The target is the Toprim domain of recombination protein RecR from Finegoldia magna.

Target sequence: SVITVVEDSMNVISIEKTGEYNGKYHVLGGLLSPRDNIAPQDLNLENLFLRCKKDYVKEVILALSPTTNGDLTTNFIIEVLKNEEYNVKVSRIAMGVP

Starting minibinder: SERIREVVETVRNFLSGLSVEKLREFGRALLEKAEQVPQKEIRSGLMREAKKFAEENGENVEALQFGAAVILQAFNGDKEIVKEALRELISLN

This is the structural model for those sequences.
Amino acid sequence: SVITVVEDSMNVISIEKTGEYNGKYHVLGGLLSPRDNIAPQDLNLENLFLRCKKDYVKEVILALSPTTNGDLTTNFIIEVLKNEEYNVKVSRIAMGVP
Amino acid sequence: SERIREVVETVRNFLSGLSVEKLREFGRALLEKAEQVPQKEIRSGLMREAKKFAEENGENVEALQFGAAVILQAFNGDKEIVKEALRELISLN
Repeated sequence: SVITVVEDSMNVISIEKTGEYNGKYHVLGGLLSPRDNIAPQDLNLENLFLRCKKDYVKEVILALSPTTNGDLTTNFIIEVLKNEEYNVKVSRIAMGVP
Repeated sequence: SERIREVVETVRNFLSGLSVEKLREFGRALLEKAEQVPQKEIRSGLMREAKKFAEENGENVEALQFGAAVILQAFNGDKEIVKEALRELISLN
């Protein structure tokens, strides 16, 4: 299956409106921020990684804001998922949406 | 340098649940791994080592991996600068 990772539920609505995506979503609930003390345990990241360990997920699409914190969060997820225990393709979409 | 100290202090604050001694141990584990891997493997190597350290010490895996990731991103994965930052982490009081 394919999972698209988004910051919040409004992003899901925006992507659904395109009518061109048939995969599932993972809503993080925010972005990592060392300055604001927002850590991985404050977001829905552990469940994302658990979903990716199971052989059900073949591709993860990262659809997070192109801000400093969005890039930090995106790069963090990419680096975790490069570990050989995961067998998943990771892609990133350009975020003019949401 | 000032940038290295700033980044290390950010990581220290993020990981304030760890004792300073444990944080120094984390830094030593990461530095040892950094010395073992080539430039192109620095990111994957440190992410794997952070997970191993967290599991061995009963710490939150994602939190320690994020600590490593912050250092890696701050210095664009430059192995030599990352190693310098890890030495600074090891020197905390």

Every structure and every effect on binding described here is predicted by computation, and none is measured.

## Variant 1: positions 43 and 62

The binder takes two substitutions, R to T at position 43 in helix 3 and E to L at position 62 in helix 4, and far outperforms the starting design in silico. Position 43 touches target E79 either way. The old E62 lies against target P40 and F49, while leucine keeps these and adds E46, F76 and V80. Binder F66 also gains target A39, and binder V70 gains target P34.

Replacing a carboxylate with a hydrocarbon in a mostly nonpolar patch is a plausible explanation, although the two substitutions cannot be credited separately. Both carry forward in the best design so far, the incumbent.

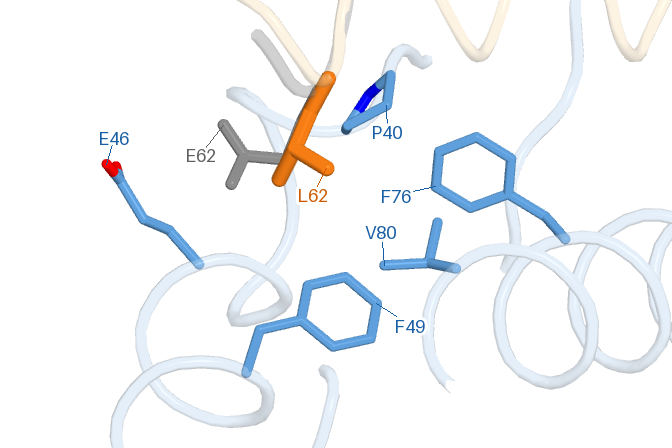
E to L at position 62 beside target P40, E46, F49, F76 and V80, with the old side chain gray, the new one orange and target residues blue. Each close-up shows one of several predicted models, with close polar atoms joined by dashes; the text follows the consensus of the predictions, so the two can differ.

## Variant 2: position 65

Q to I at position 65, in helix 4, brings a large predicted loss. Glutamine rests against target F76, and isoleucine reaches V80 as well. Binder F14 and K51 also gain contacts, but binder L62 loses target P40 and binder F66 loses target P34. Isoleucine branches right next to the backbone, which may disturb how this helix sits on the target. The incumbent keeps Q65.

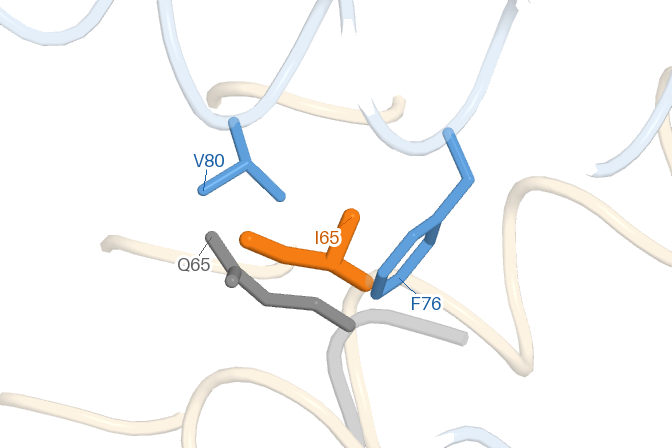
Q to I at position 65, with target F76 and V80.

## Variant 3: positions 43 and 73

Combining T to R at position 43 with Q to E at position 73, in helix 4, is strongly disfavored by the calculation. In the incumbent, T43 meets target E79 and Q73 meets target L72. The variant cannot be placed reliably on the target, so there are no new contacts to compare. Since the starting design accommodates R43, a new charge beside nonpolar target L72 is the likelier culprit, but that is an inference. Neither substitution is kept.

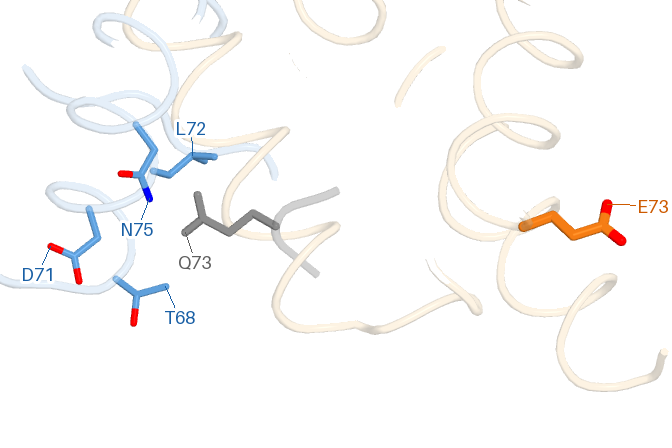
Q to E at position 73, with the variant laid onto the incumbent's pose near target T68, D71, L72 and N75.

## Variant 4: position 66

With F to L at position 66, in helix 4, the design scores far below the incumbent. The phenylalanine ring spans a broad hydrophobic surface made of target L32, P34, A39, P40, L72 and F76. Leucine gives up P34 and A39, and binder L62 loses target V80. New contacts elsewhere, including a salt bridge from binder R48 to target E84, do not compensate. Leucine seems too small for the site, and F66 stays.

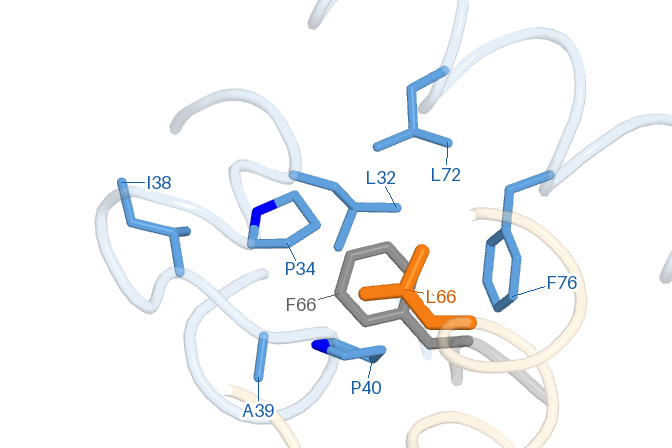
F to L at position 66 among target L32, P34, I38, A39, P40, L72 and F76.

## Variant 5: position 69

A to F at position 69, a turn further along helix 4, is a predicted gain. Alanine only grazes target F76, whereas phenylalanine lies against target L72, N75, F76 and E79. Binder F14 also picks up target P34. The ring probably fills space that a methyl group leaves open, burying more of the target helix next to binder F66. This variant becomes the incumbent.

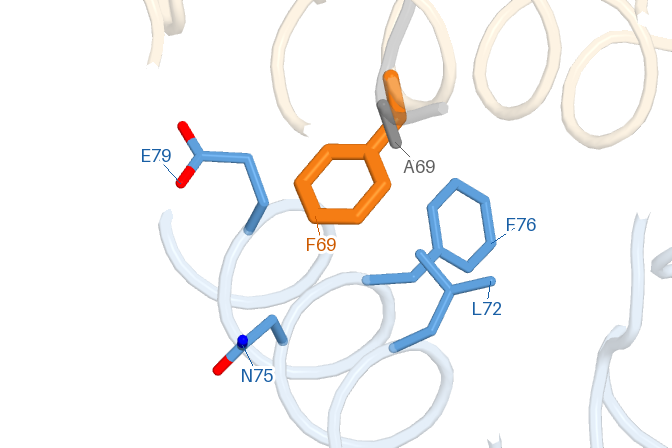
A to F at position 69, facing target L72, N75, F76 and E79.

## Variant 6: position 65

Q to F at position 65 underperforms the incumbent in silico. The ring keeps glutamine's contact with target F76 and adds V80, but binder M47 loses its own contact with F76. A rigid aromatic group may crowd a region that neighboring binder side chains already cover. The substitution is dropped.

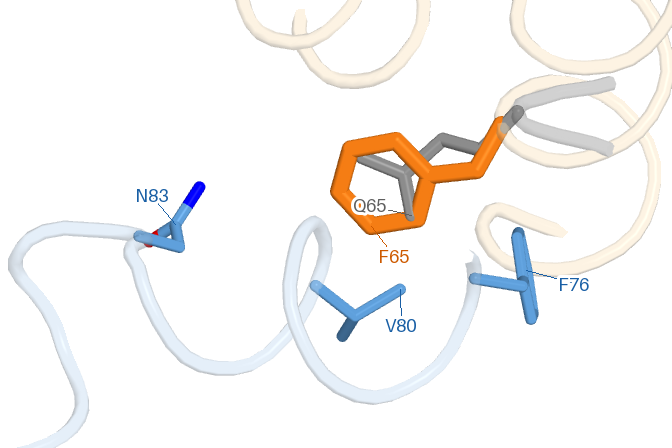
Q to F at position 65, near target F76, V80 and N83.

## Variant 7: position 66

The calculation heavily disfavors F to I at position 66. Isoleucine still reaches target L32, P40 and F76, but no longer P34, A39 or L72, and binder L62 again loses target V80. Binder Q73 gains a hydrogen bond to target N75, while binder R3 comes near the similarly charged target R35. As with leucine, the likely problem is that a smaller side chain cannot cover the patch. The incumbent stands.

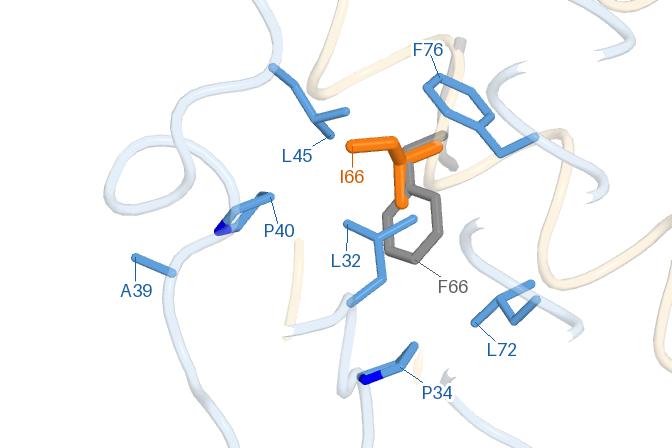
F to I at position 66, surrounded by target L32, P34, A39, P40, L45, L72 and F76.

## Variant 8: position 48

R to K at position 48, in helix 3, scores about level with the incumbent. Neither side chain makes a lasting contact with the target, and the positive charge is conserved, so there is little reason to expect a difference. R48 remains.

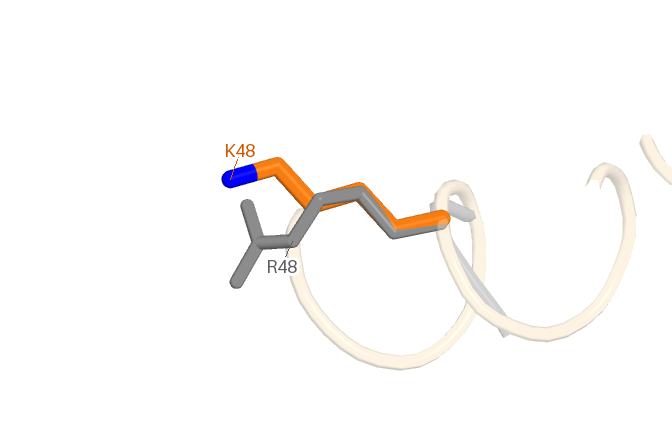
R to K at position 48, with no target residue near enough to draw.

## Variant 9: position 66

F to P at position 66 is expected to hurt a great deal. Of the ring's partners on the target, proline retains only P40 and F76, and binder L62 parts from target V80. Proline also lacks the backbone NH needed for helical hydrogen bonding, so it may strain helix 4 as well as leaving the patch uncovered. It is not carried forward.

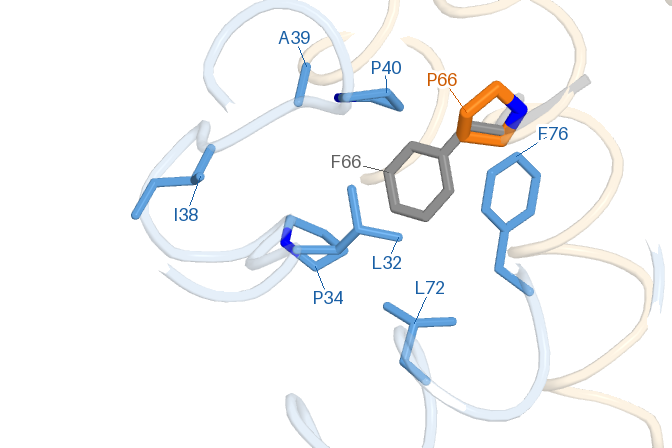
F to P at position 66, with target L32, P34, I38, A39, P40, L72 and F76.

## Variant 10: positions 13 and 65

N to S at position 13, in helix 1, together with Q to R at position 65 leaves the prediction essentially unchanged. Position 13 just brushes target N37 before and after. Arginine preserves the contact with target F76 and adds a hydrogen bond to target N83 and a salt bridge with target E84. Binder S44 also gains a backbone hydrogen bond to that asparagine.

Polar contacts compete with water, which may be why they bring no net benefit, though the substitutions could also offset each other. Neither is adopted.

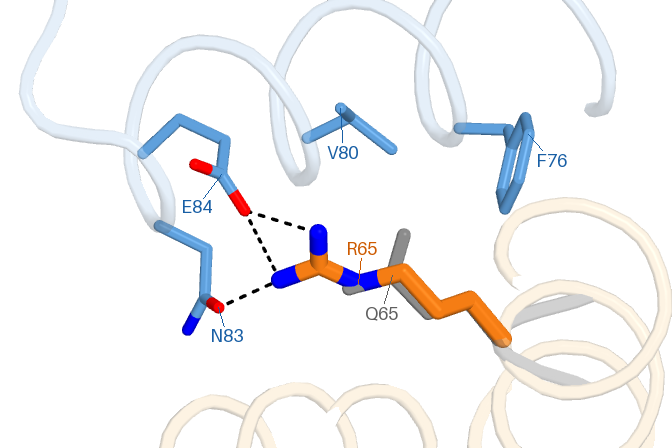
Q to R at position 65, alongside target F76, V80, N83 and E84.

## Variant 11: position 51

K to R at position 51, in helix 3, is neither favored nor disfavored by the calculation. Lysine makes only glancing contact with target N83 and E85 in this incumbent, while arginine forms a salt bridge with E85. Lysine makes that same bridge in the starting design, so the two cations appear interchangeable. K51 is retained.

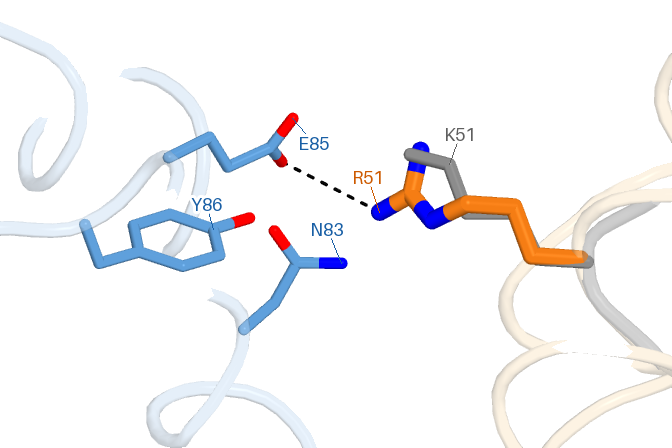
K to R at position 51, near target N83, E85 and Y86.

## Variant 12: positions 66 and 69

F to I at position 66 plus F to I at position 69 produces a large predicted loss. Between them, the incumbent's rings cover the target loop around P34 and P40 and the target helix from L72 to E79. With both replaced, no dependable binding arrangement emerges. That fits a central role for the aromatic pair, but the change at 66 is very costly alone, so the share due to 69 is unknown. Both rings stay.

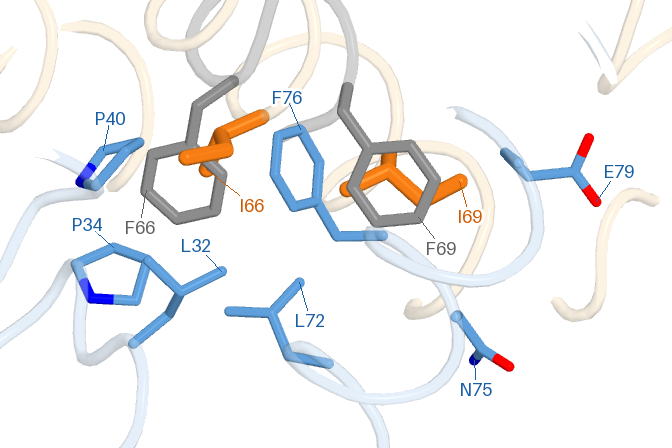
F to I at positions 66 and 69, with target L32, P34, P40, L72, N75, F76 and E79.

## Variant 13: position 14

With F to L at position 14, in helix 1, the design scores above the incumbent. Phenylalanine touches target P34, and leucine holds that contact while adding target N37. The smaller, more adaptable side chain may fit this loop more closely than a flat ring does. L14 joins T43, L62 and F69 in the new incumbent.

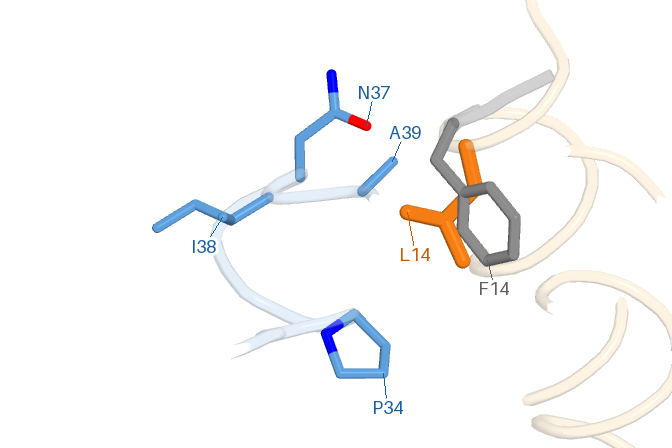
F to L at position 14, beside target P34, N37, I38 and A39.

## Variant 14: position 65

Q to M at position 65 makes no appreciable difference in silico, and Q65 stays. Both side chains lean on target F76. Glutamine, methionine and arginine (the last in a double substitution) are all tolerated here, while isoleucine and phenylalanine are not. This suggests that being flexible and slim near the backbone matters more than polarity.

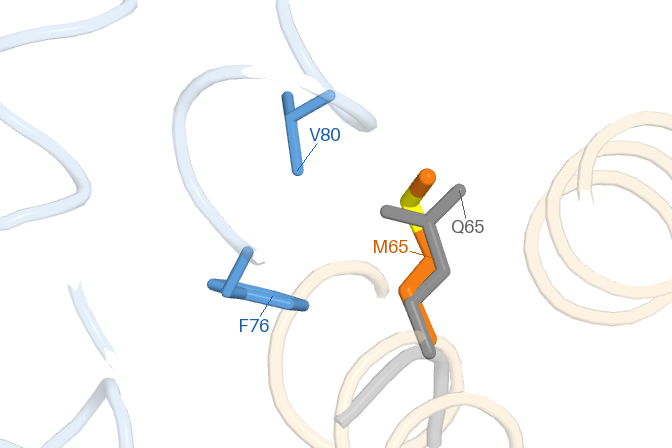
Q to M at position 65, next to target F76 and V80.

## Variant 15: position 63

A to W at position 63, in helix 4, roughly ties with the incumbent in the calculation. Alanine skims target P40 and Q41, and tryptophan makes fuller contact with Q41 alone. Laying a large ring against a polar side chain probably buries little useful hydrophobic surface. The incumbent keeps A63.

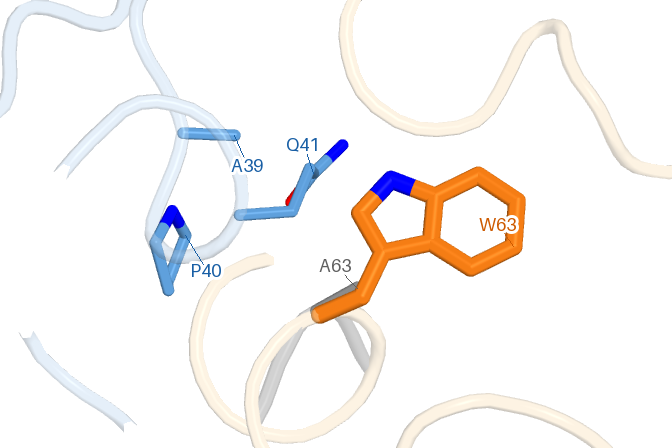
A to W at position 63, by target A39, P40 and Q41.

## Variant 16: positions 60 and 62

Pairing N to M at position 60, in the loop before helix 4, with L to V at position 62 is predicted to be neutral. Leucine contacts target P40, L45, E46, F49 and V80, of which the shorter valine keeps only P40 and F49. Meanwhile methionine settles against target Q41 and E46, where asparagine hardly reaches Q41. One substitution may repay what the other loses, or both may matter little. The incumbent is unchanged.

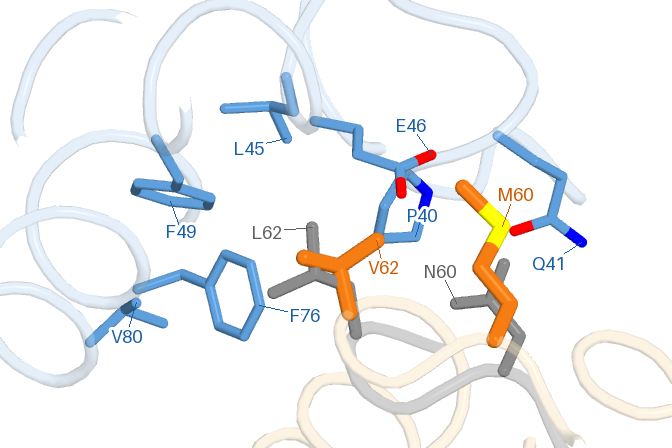
L to V at position 62 and N to M at position 60, with target P40, Q41, L45, E46, F49, F76 and V80.

## Variant 17: position 66

F to I at position 66, now in the design carrying L14, underperforms the incumbent in silico. Isoleucine again keeps target L32, P40 and F76 while losing P34, A39 and L72, and binder L14 loses target N37. The penalty is milder than in variant 7, for reasons the contacts do not make clear, but incomplete coverage of the patch remains the likely cause. F66 is kept.

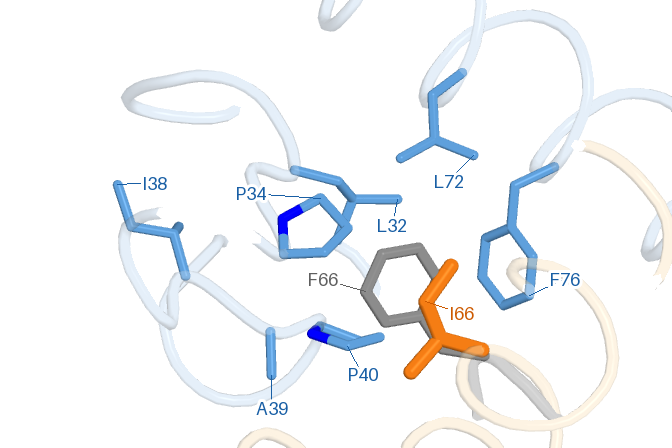
F to I at position 66, amid target L32, P34, I38, A39, P40, L72 and F76.

## Variant 18: positions 43 and 73

T to R at position 43 and Q to E at position 73, this time with L14 and F69 present, score far below the incumbent. The binder shifts on the target, and neither new side chain finds a steady partner to replace target E79 or L72. Binder L62 also loses target V80, and binder V70 loses target P34. The added charges may unsettle the whole placement, although the blame cannot be divided between them. Both are discarded.

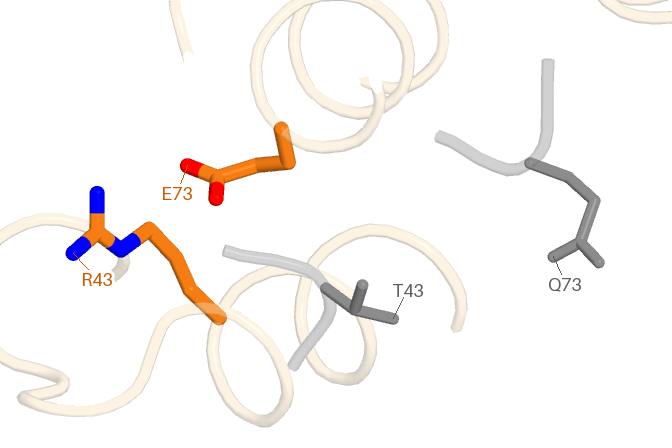
Q to E at position 73 and T to R at position 43, with the incumbent laid onto the variant's pose and no target residue near enough to draw.

## The best design and what the target wants

The best design is variant 13, which far outperforms the start in silico and has a confidently predicted interface. It carries F to L at position 14, R to T at position 43, E to L at position 62 and A to F at position 69.

Final sequence: SERIREVVETVRNLLSGLSVEKLREFGRALLEKAEQVPQKEITSGLMREAKKFAEENGENVLALQFGAFVILQAFNGDKEIVKEALRELISLN

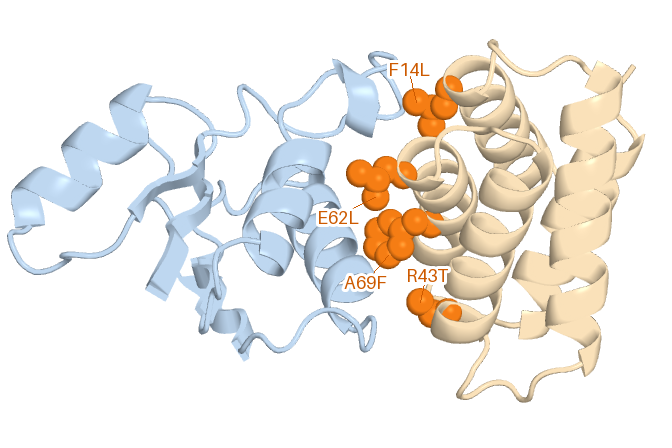
The whole final complex, with the target pale blue, the binder pale orange and the side chains that differ from the start as orange spheres.

The predictions favor a binder whose helix 4 presents a hydrophobic face to the target's L32 to P40 loop and its L72 to V80 helix. Binder F66 bridges the two, and every replacement tried there is disfavored. Phenylalanine is preferred to alanine at position 69, where it covers more of the target helix. A nonpolar side chain appears to suit position 62, against target P40 and F49, although that position only ever changes together with another.

Around this core, the calculation prefers leucine to phenylalanine at binder position 14, which joins binder T10 and V70 around target P34. Position 65 accepts long, flexible side chains against target F76. From helix 3, binder T43 and M47 meet target E79, and either lysine or arginine at position 51 can pair with target E84.

The predictions argue against smaller aliphatic residues or proline at 66, isoleucine or phenylalanine at 65, and the combination of arginine at 43 with glutamate at 73. Extra salt bridges at the rim and added bulk at 63 bring no computed benefit. What they favor is close coverage of the target's nonpolar surface, with each side chain sized to the space available.